User: The target is a putative pre-16S rRNA nuclease from unclassified Candidatus Peregrinibacteria.

Target sequence: MSLPNKGKILSLDLGTKRTGVALSDPSQRVAFPRDEIEHDSLESLIESLSVIIESEKVVGILVGLPLTLSGTESEQTRIAKEYSGKISEHFNLPIDSMDERFTTQEALKKMQSKTVDSDVAQILLVHYLC

Starting binder: PKPKFLIINDKELLEELLKYLKKMYPDDDFEVFEEGGNYFIPYFGDFDPDELEEVVEEVLERRRQ

Advisor: Every structure and binding outcome here is a prediction from a modelled interface, not a measurement.

User: The binder's strand residue Glu35 touches target Glu106 and Ala107 and forms a salt bridge with Lys110; its helical Arg63 sits near target Arg29. What would you expect from Glu35 to Gly with Arg63 to Lys?

Advisor: Much weaker predicted binding, with no reliable pose. Glycine removes the side chain and may destabilize the strand, while lysine leaves like charges unresolved.

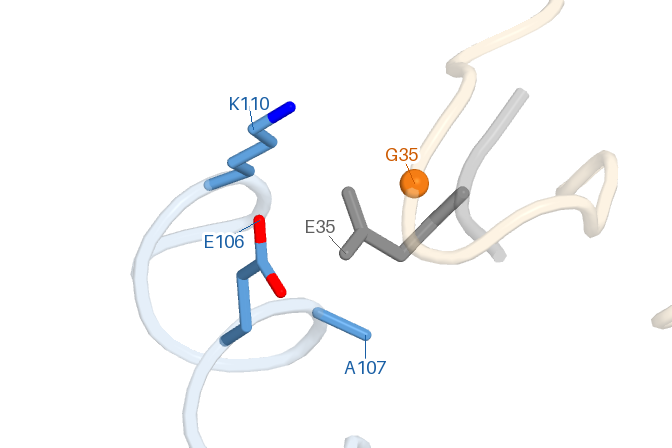
Glu35 to Gly by target Glu106, Ala107 and Lys110, with the old side chain gray, the new orange and the target blue. Each close-up shows one of several predicted models, with close polar atoms joined by dashes; a bond that most other predictions lack is treated as absent in the text.

User: Binder Phe33 rests on target Lys110, and Asn38 on Val126. Would Phe33 to Tyr with Asn38 to Gln lose grip?

Advisor: Yes, the predicted grip loosens sharply, and no convincing pose emerges. Both strand residues grow, so crowding is possible.

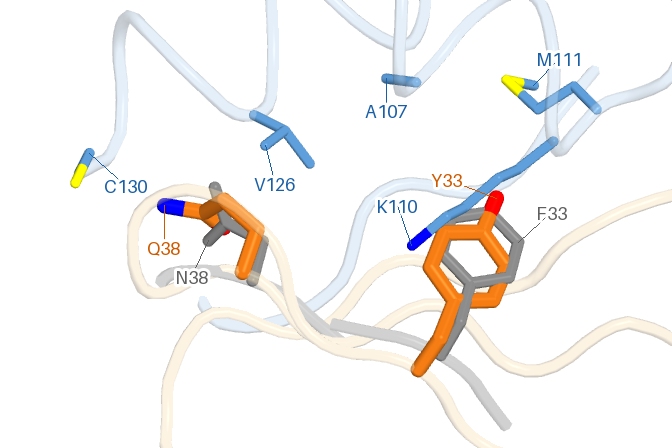
Phe33 to Tyr and Asn38 to Gln near target Lys110 and Val126.

User: Binder Phe5 lies against target Met111, and loop residue Asn9 hydrogen-bonds to the backbone at Gln28 and Arg29. Does Phe5 to Glu with Asn9 to Tyr make it stickier?

Advisor: No, it is predicted to be far less sticky, and its placement is uncertain. A charge probably suits methionine poorly, and tyrosine may overfill the loop.

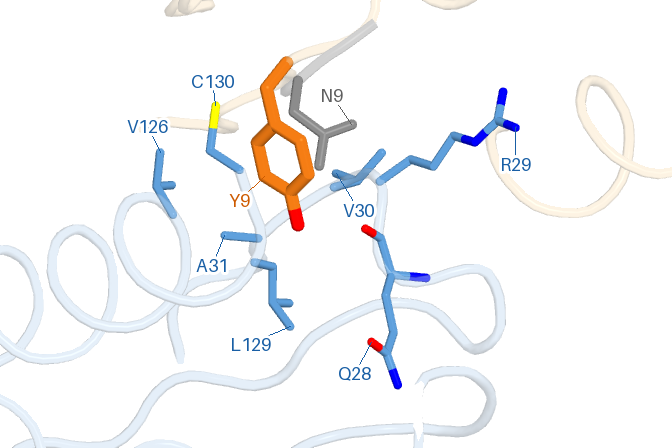
Asn9 to Tyr near target Gln28 and Arg29.

User: Binder Ile8 touches target Val30; helical Glu53 touches Phe32 and pairs with Arg34. Where does Ile8 to Phe with Glu53 to Lys land relative to the running best?

Advisor: Below it in the predictions. Both nonpolar contacts survive, and Lys53 pairs with target Glu56, but it probably repels Arg34. Binder Asn9 also loses target Arg29.

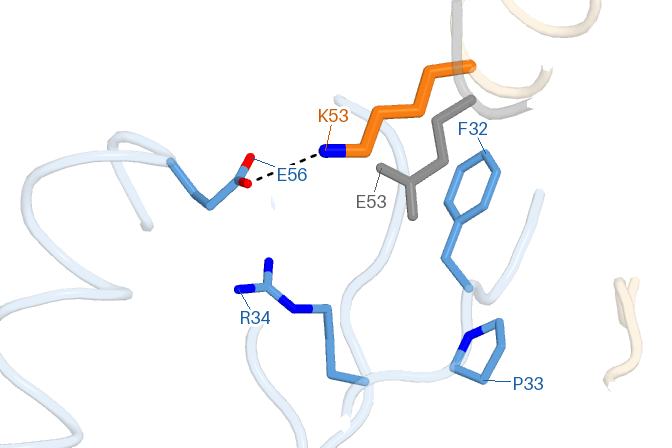
Glu53 to Lys among target Phe32, Arg34 and Glu56.

User: Binder Ile7 bonds backbone to backbone with target Ala31 and touches Gln122 and Val126, while Ile8 meets Val30. What should Ile7 to Val with Ile8 to Met do to binding?

Advisor: Probably strengthen it, making this mutant the running best. Val7 keeps those contacts, while Met8 only grazes the target. Binder Asn9 trades target Arg29 for a hydrogen bond to Val126's backbone. The strand may sit more comfortably, though neither mutation can be credited alone.

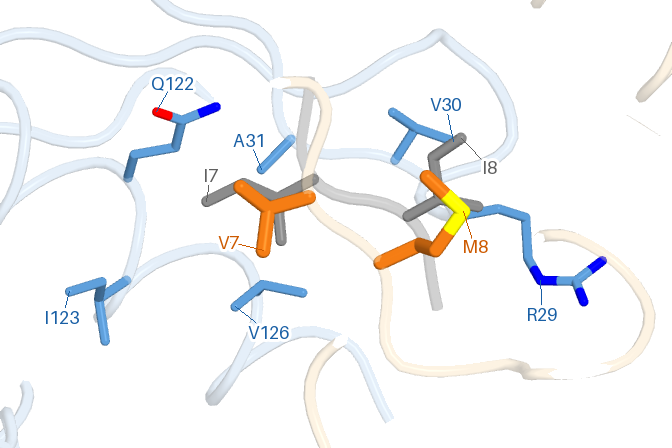
Ile7 to Val and Ile8 to Met near target Val30, Ala31, Gln122 and Val126.

User: Binder Met8 brushes target Val30, and Glu35 pairs with Lys110 beside the like-charged Glu106. Would Met8 to Leu with Glu35 to Met loosen the grip?

Advisor: Yes, greatly, as modelled. Leu8 settles on Val30, and Met35 touches Glu106, Ala107 and Lys110 without a salt bridge. Binder Lys2 also loses its bridge to target Asp119, which may contribute.

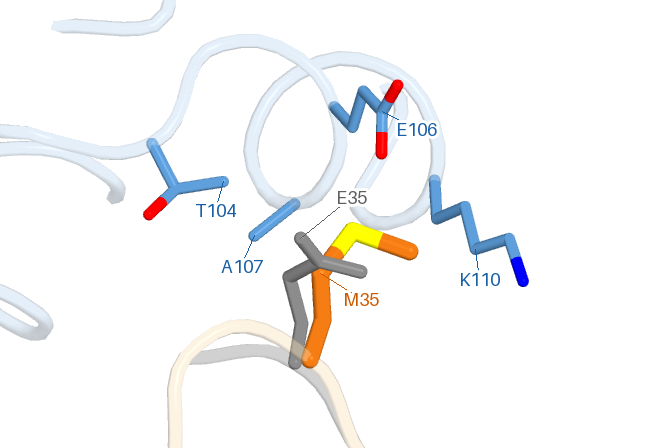
Glu35 to Met by target Glu106, Ala107 and Lys110.

User: Binder loop residue Lys2 touches target Gln112 and pairs with Asp119; Phe33 touches Lys110. Is Lys2 to Tyr with Phe33 to Tyr stickier?

Advisor: No, less sticky by prediction. Tyr2 moves to target Val116 and Tyr33 adds Met111, but binder positions 2 and 35 lose their salt bridges. The new packing apparently fails to compensate.

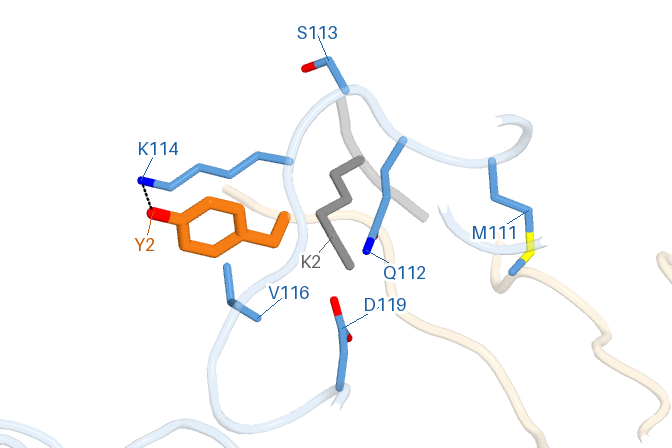
Lys2 to Tyr near target Gln112, Val116 and Asp119.

User: Binder Phe5 contacts target Met111 and, through its backbone, Gln122; strand residue Tyr43 skims Pro33. Where does Phe5 to Tyr with Tyr43 to Asn land?

Advisor: Far below the running best in predicted binding. Tyr5 keeps both contacts, Asn43 has no lasting partner, and binder Lys2 loses target Asp119. Removing the ring at 43 might also unsettle the binder's fold.

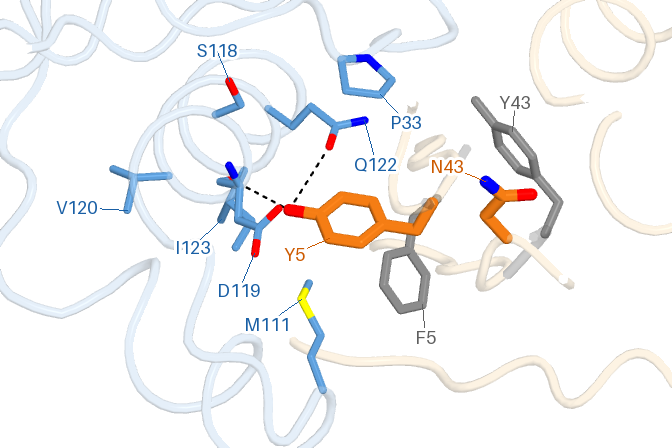
Phe5 to Tyr and Tyr43 to Asn near target Pro33, Met111 and Gln122.

User: Binder Phe5 sits on target Met111, and helical Leu60 on Asp25 and Arg29. What would you expect from Phe5 to Met with Leu60 to Val?

Advisor: Considerably weaker binding is expected. Met5 preserves the old contacts, but Val60 no longer reaches Asp25. Losing a flat ring and shortening a helix side chain may both loosen the fit.

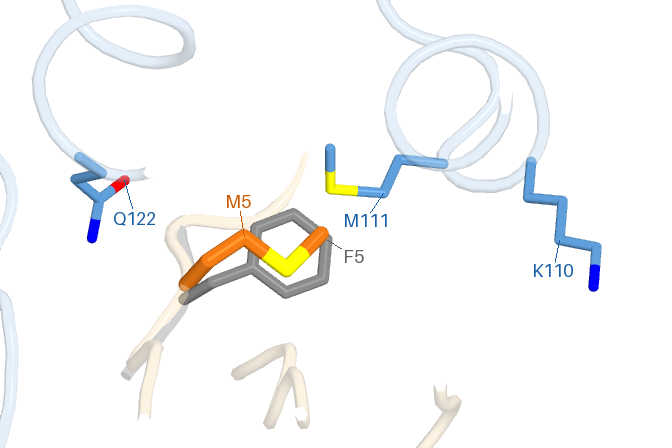
Phe5 to Met by target Met111 and Gln122.

User: In the binder's loops, Pro3 grazes target Gln112 and Asp10 pairs with Arg29. Would Pro3 to Glu with Asp10 to Glu lose grip?

Advisor: Yes, the computed grip slackens a lot. Glu10 keeps the salt bridge, but Glu3 finds no stable partner and binder Asn9 loses its bond to target Val126. Proline's rigidity may help position the first strand.

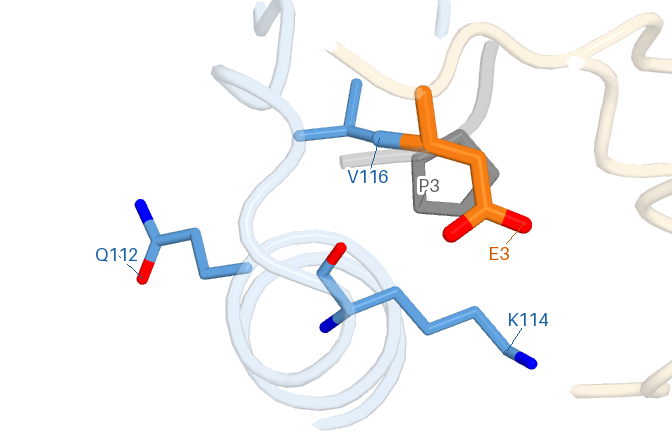
Pro3 to Glu near target Gln112, Lys114 and Val116.

User: Binder Met8 lightly touches target Arg29, Val30 and Val126, and helical Val56 rests on Val30 and Phe32. Does Met8 to Ser with Val56 to Met add stickiness?

Advisor: No, predicted stickiness drops steeply. Ser8 hydrogen-bonds to Arg29's backbone and Met56 adds Asp25, although binder Asn9 loses its Val126 bond. These contacts do not readily explain so large a drop.

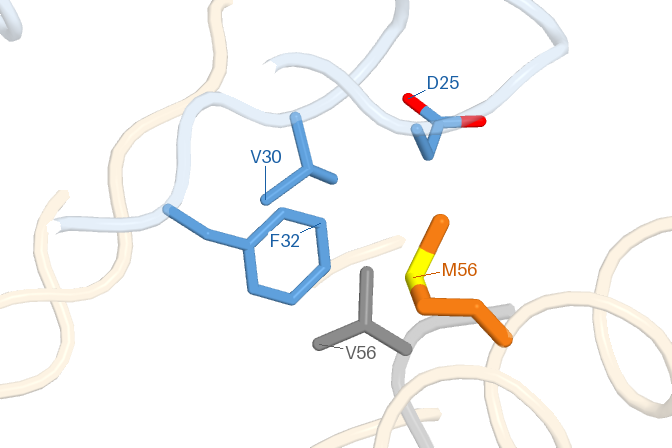
Val56 to Met against target Asp25, Val30 and Phe32.

User: Binder Val7 meets target Ala31, Gln122 and Val126; Leu60 meets Asp25 and Arg29. Where does Val7 to Trp with Leu60 to Gln land?

Advisor: Far below the running best, as modelled. Trp7 spreads to target Leu129 and Cys130, and Gln60 hydrogen-bonds to Asp25 and Ser27. However, the binder shifts and its Lys2 loses Asp119, suggesting tryptophan is too bulky here.

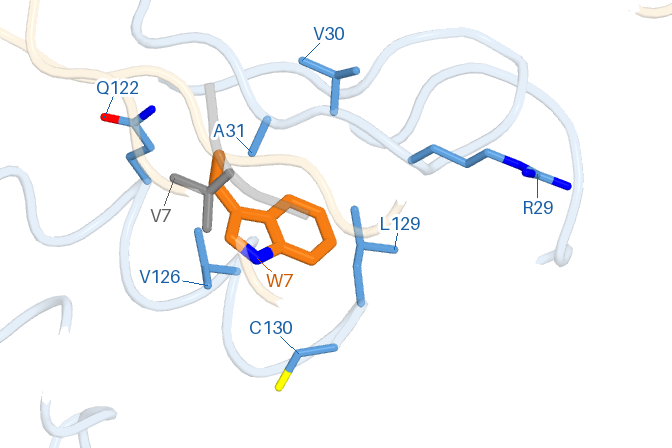
Val7 to Trp among target Ala31, Val126, Leu129 and Cys130.

User: Binder Asp10 pairs with target Arg29, and Glu53 with Arg34. What should Asp10 to Leu with Glu53 to Leu do?

Advisor: Probably weaken binding severely; no dependable pose is predicted. Leucine cannot balance either arginine's charge, a plausible cause.

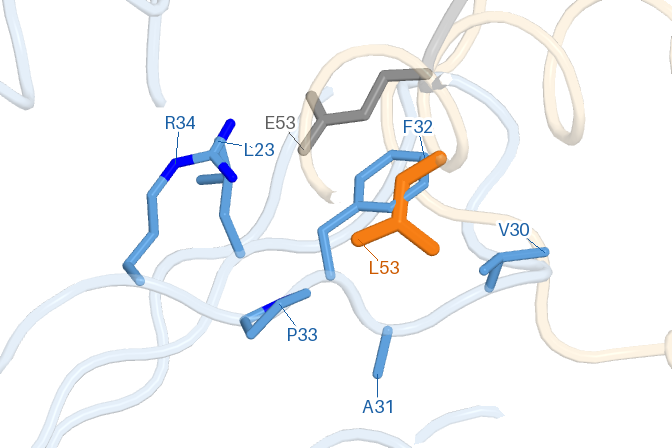
Glu53 to Leu, laid onto the earlier design's pose, near target Phe32 and Arg34.

User: On the binder's second helix, Glu57 touches target Pro26 and Arg64 has no regular partner. Would Glu57 to Tyr with Arg64 to Asp lose grip?

Advisor: No, the predicted grip tightens, and this mutant becomes the running best. Tyr57 covers target Asp25, Pro26 and Phe32, while Asp64 takes over from binder Asp10 in pairing with Arg29. Broader packing and better charge matching could both help.

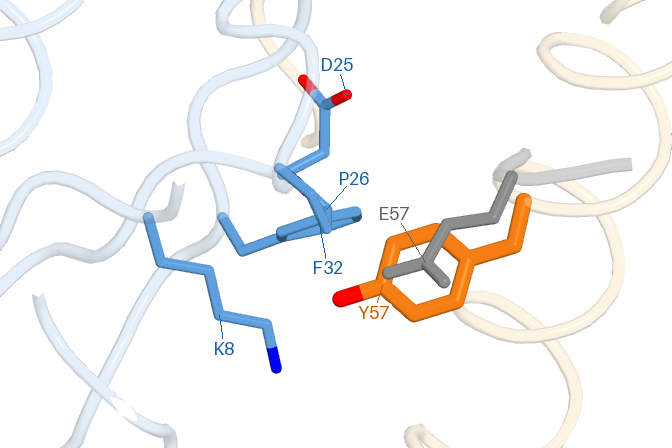
Glu57 to Tyr against target Asp25, Pro26 and Phe32.

User: Binder strand residue Glu34 brushes target Lys110, and Glu53 contacts Phe32 and Arg34. Is Glu34 to Ala with Glu53 to Met stickier?

Advisor: No, much less sticky in the model. Ala34 still brushes Lys110, and Met53 keeps Phe32, but the Arg34 salt bridge disappears, the likelier cost.

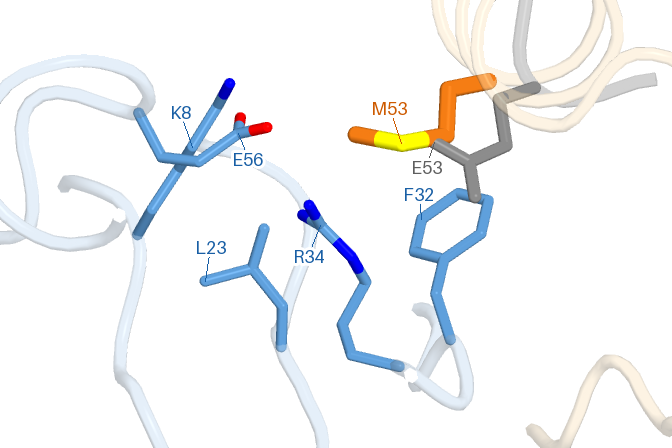
Glu53 to Met by target Phe32 and Arg34.

User: Binder Lys2 pairs with target Asp119, and Glu53 with Arg34. Where does Lys2 to Ser with Glu53 to Ile land?

Advisor: Far below the running best by prediction. Ser2 makes no sustained contact and Ile53 keeps only target Phe32, so the two missing salt bridges probably explain it.

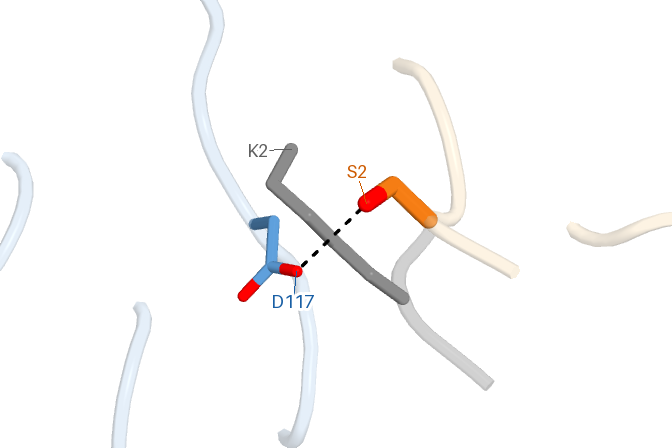
Lys2 to Ser near target Asp117, with the old binder laid onto the new pose.

User: Binder Phe5 contacts target Met111 and Gln122, and Glu35 contacts Glu106, Ala107 and Lys110. What would you expect from Phe5 to His with Glu35 to Ala?

Advisor: Probably little change in binding, so the running best stays. His5 keeps both contacts, perhaps helped by its flat ring. Ala35 retains only Ala107, while binder Glu34 gains a backbone hydrogen bond with Lys110. The salt bridge at 35 seems dispensable here.

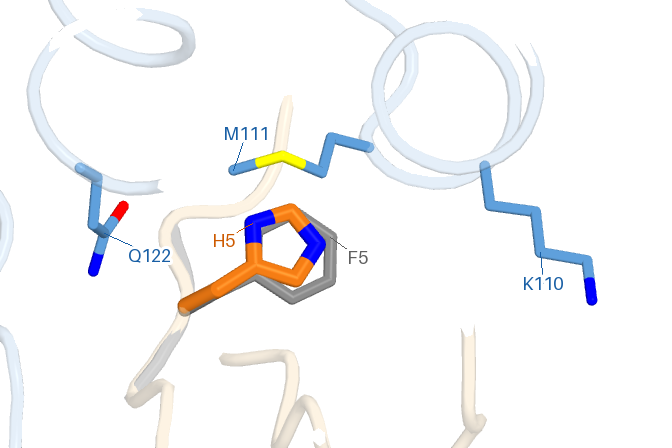
Phe5 to His by target Met111 and Gln122.

User: Which design is best overall, and what does this target want?

Advisor: The best carries Ile7 to Val, Ile8 to Met, Glu57 to Tyr and Arg64 to Asp. It is predicted to bind far better than the start, with a confidently modelled interface.

Final binder: PKPKFLVMNDKELLEELLKYLKKMYPDDDFEVFEEGGNYFIPYFGDFDPDELEEVVYEVLERRDQ

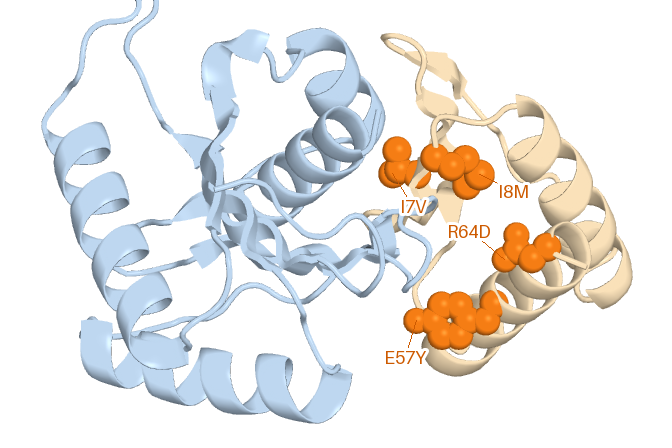
The final complex, target pale blue and binder pale orange, with side chains that differ from the start as orange spheres.

Mutations came in pairs, so individual preferences are inferences. The predictions favor a binder strand bonded to target Ala31's backbone, with compact Val7 against Val126, Met8 beside it, and Phe5, or possibly histidine, on Met111. On the binder's helix, they favor Val56, Tyr57 and Leu60 covering the target patch around Asp25, Pro26, Val30 and Phe32.

They also favor matched charges: binder Lys2 with target Asp119, binder Glu53 with target Arg34, and a binder acid near target Arg29. Every mutant replacing Lys2 or Glu53 fares worse, whereas position 35 can accept alanine alongside His5. The predictions argue against tryptophan at 7, tyrosine at 33, and trading those favored charge pairs for nonpolar contact.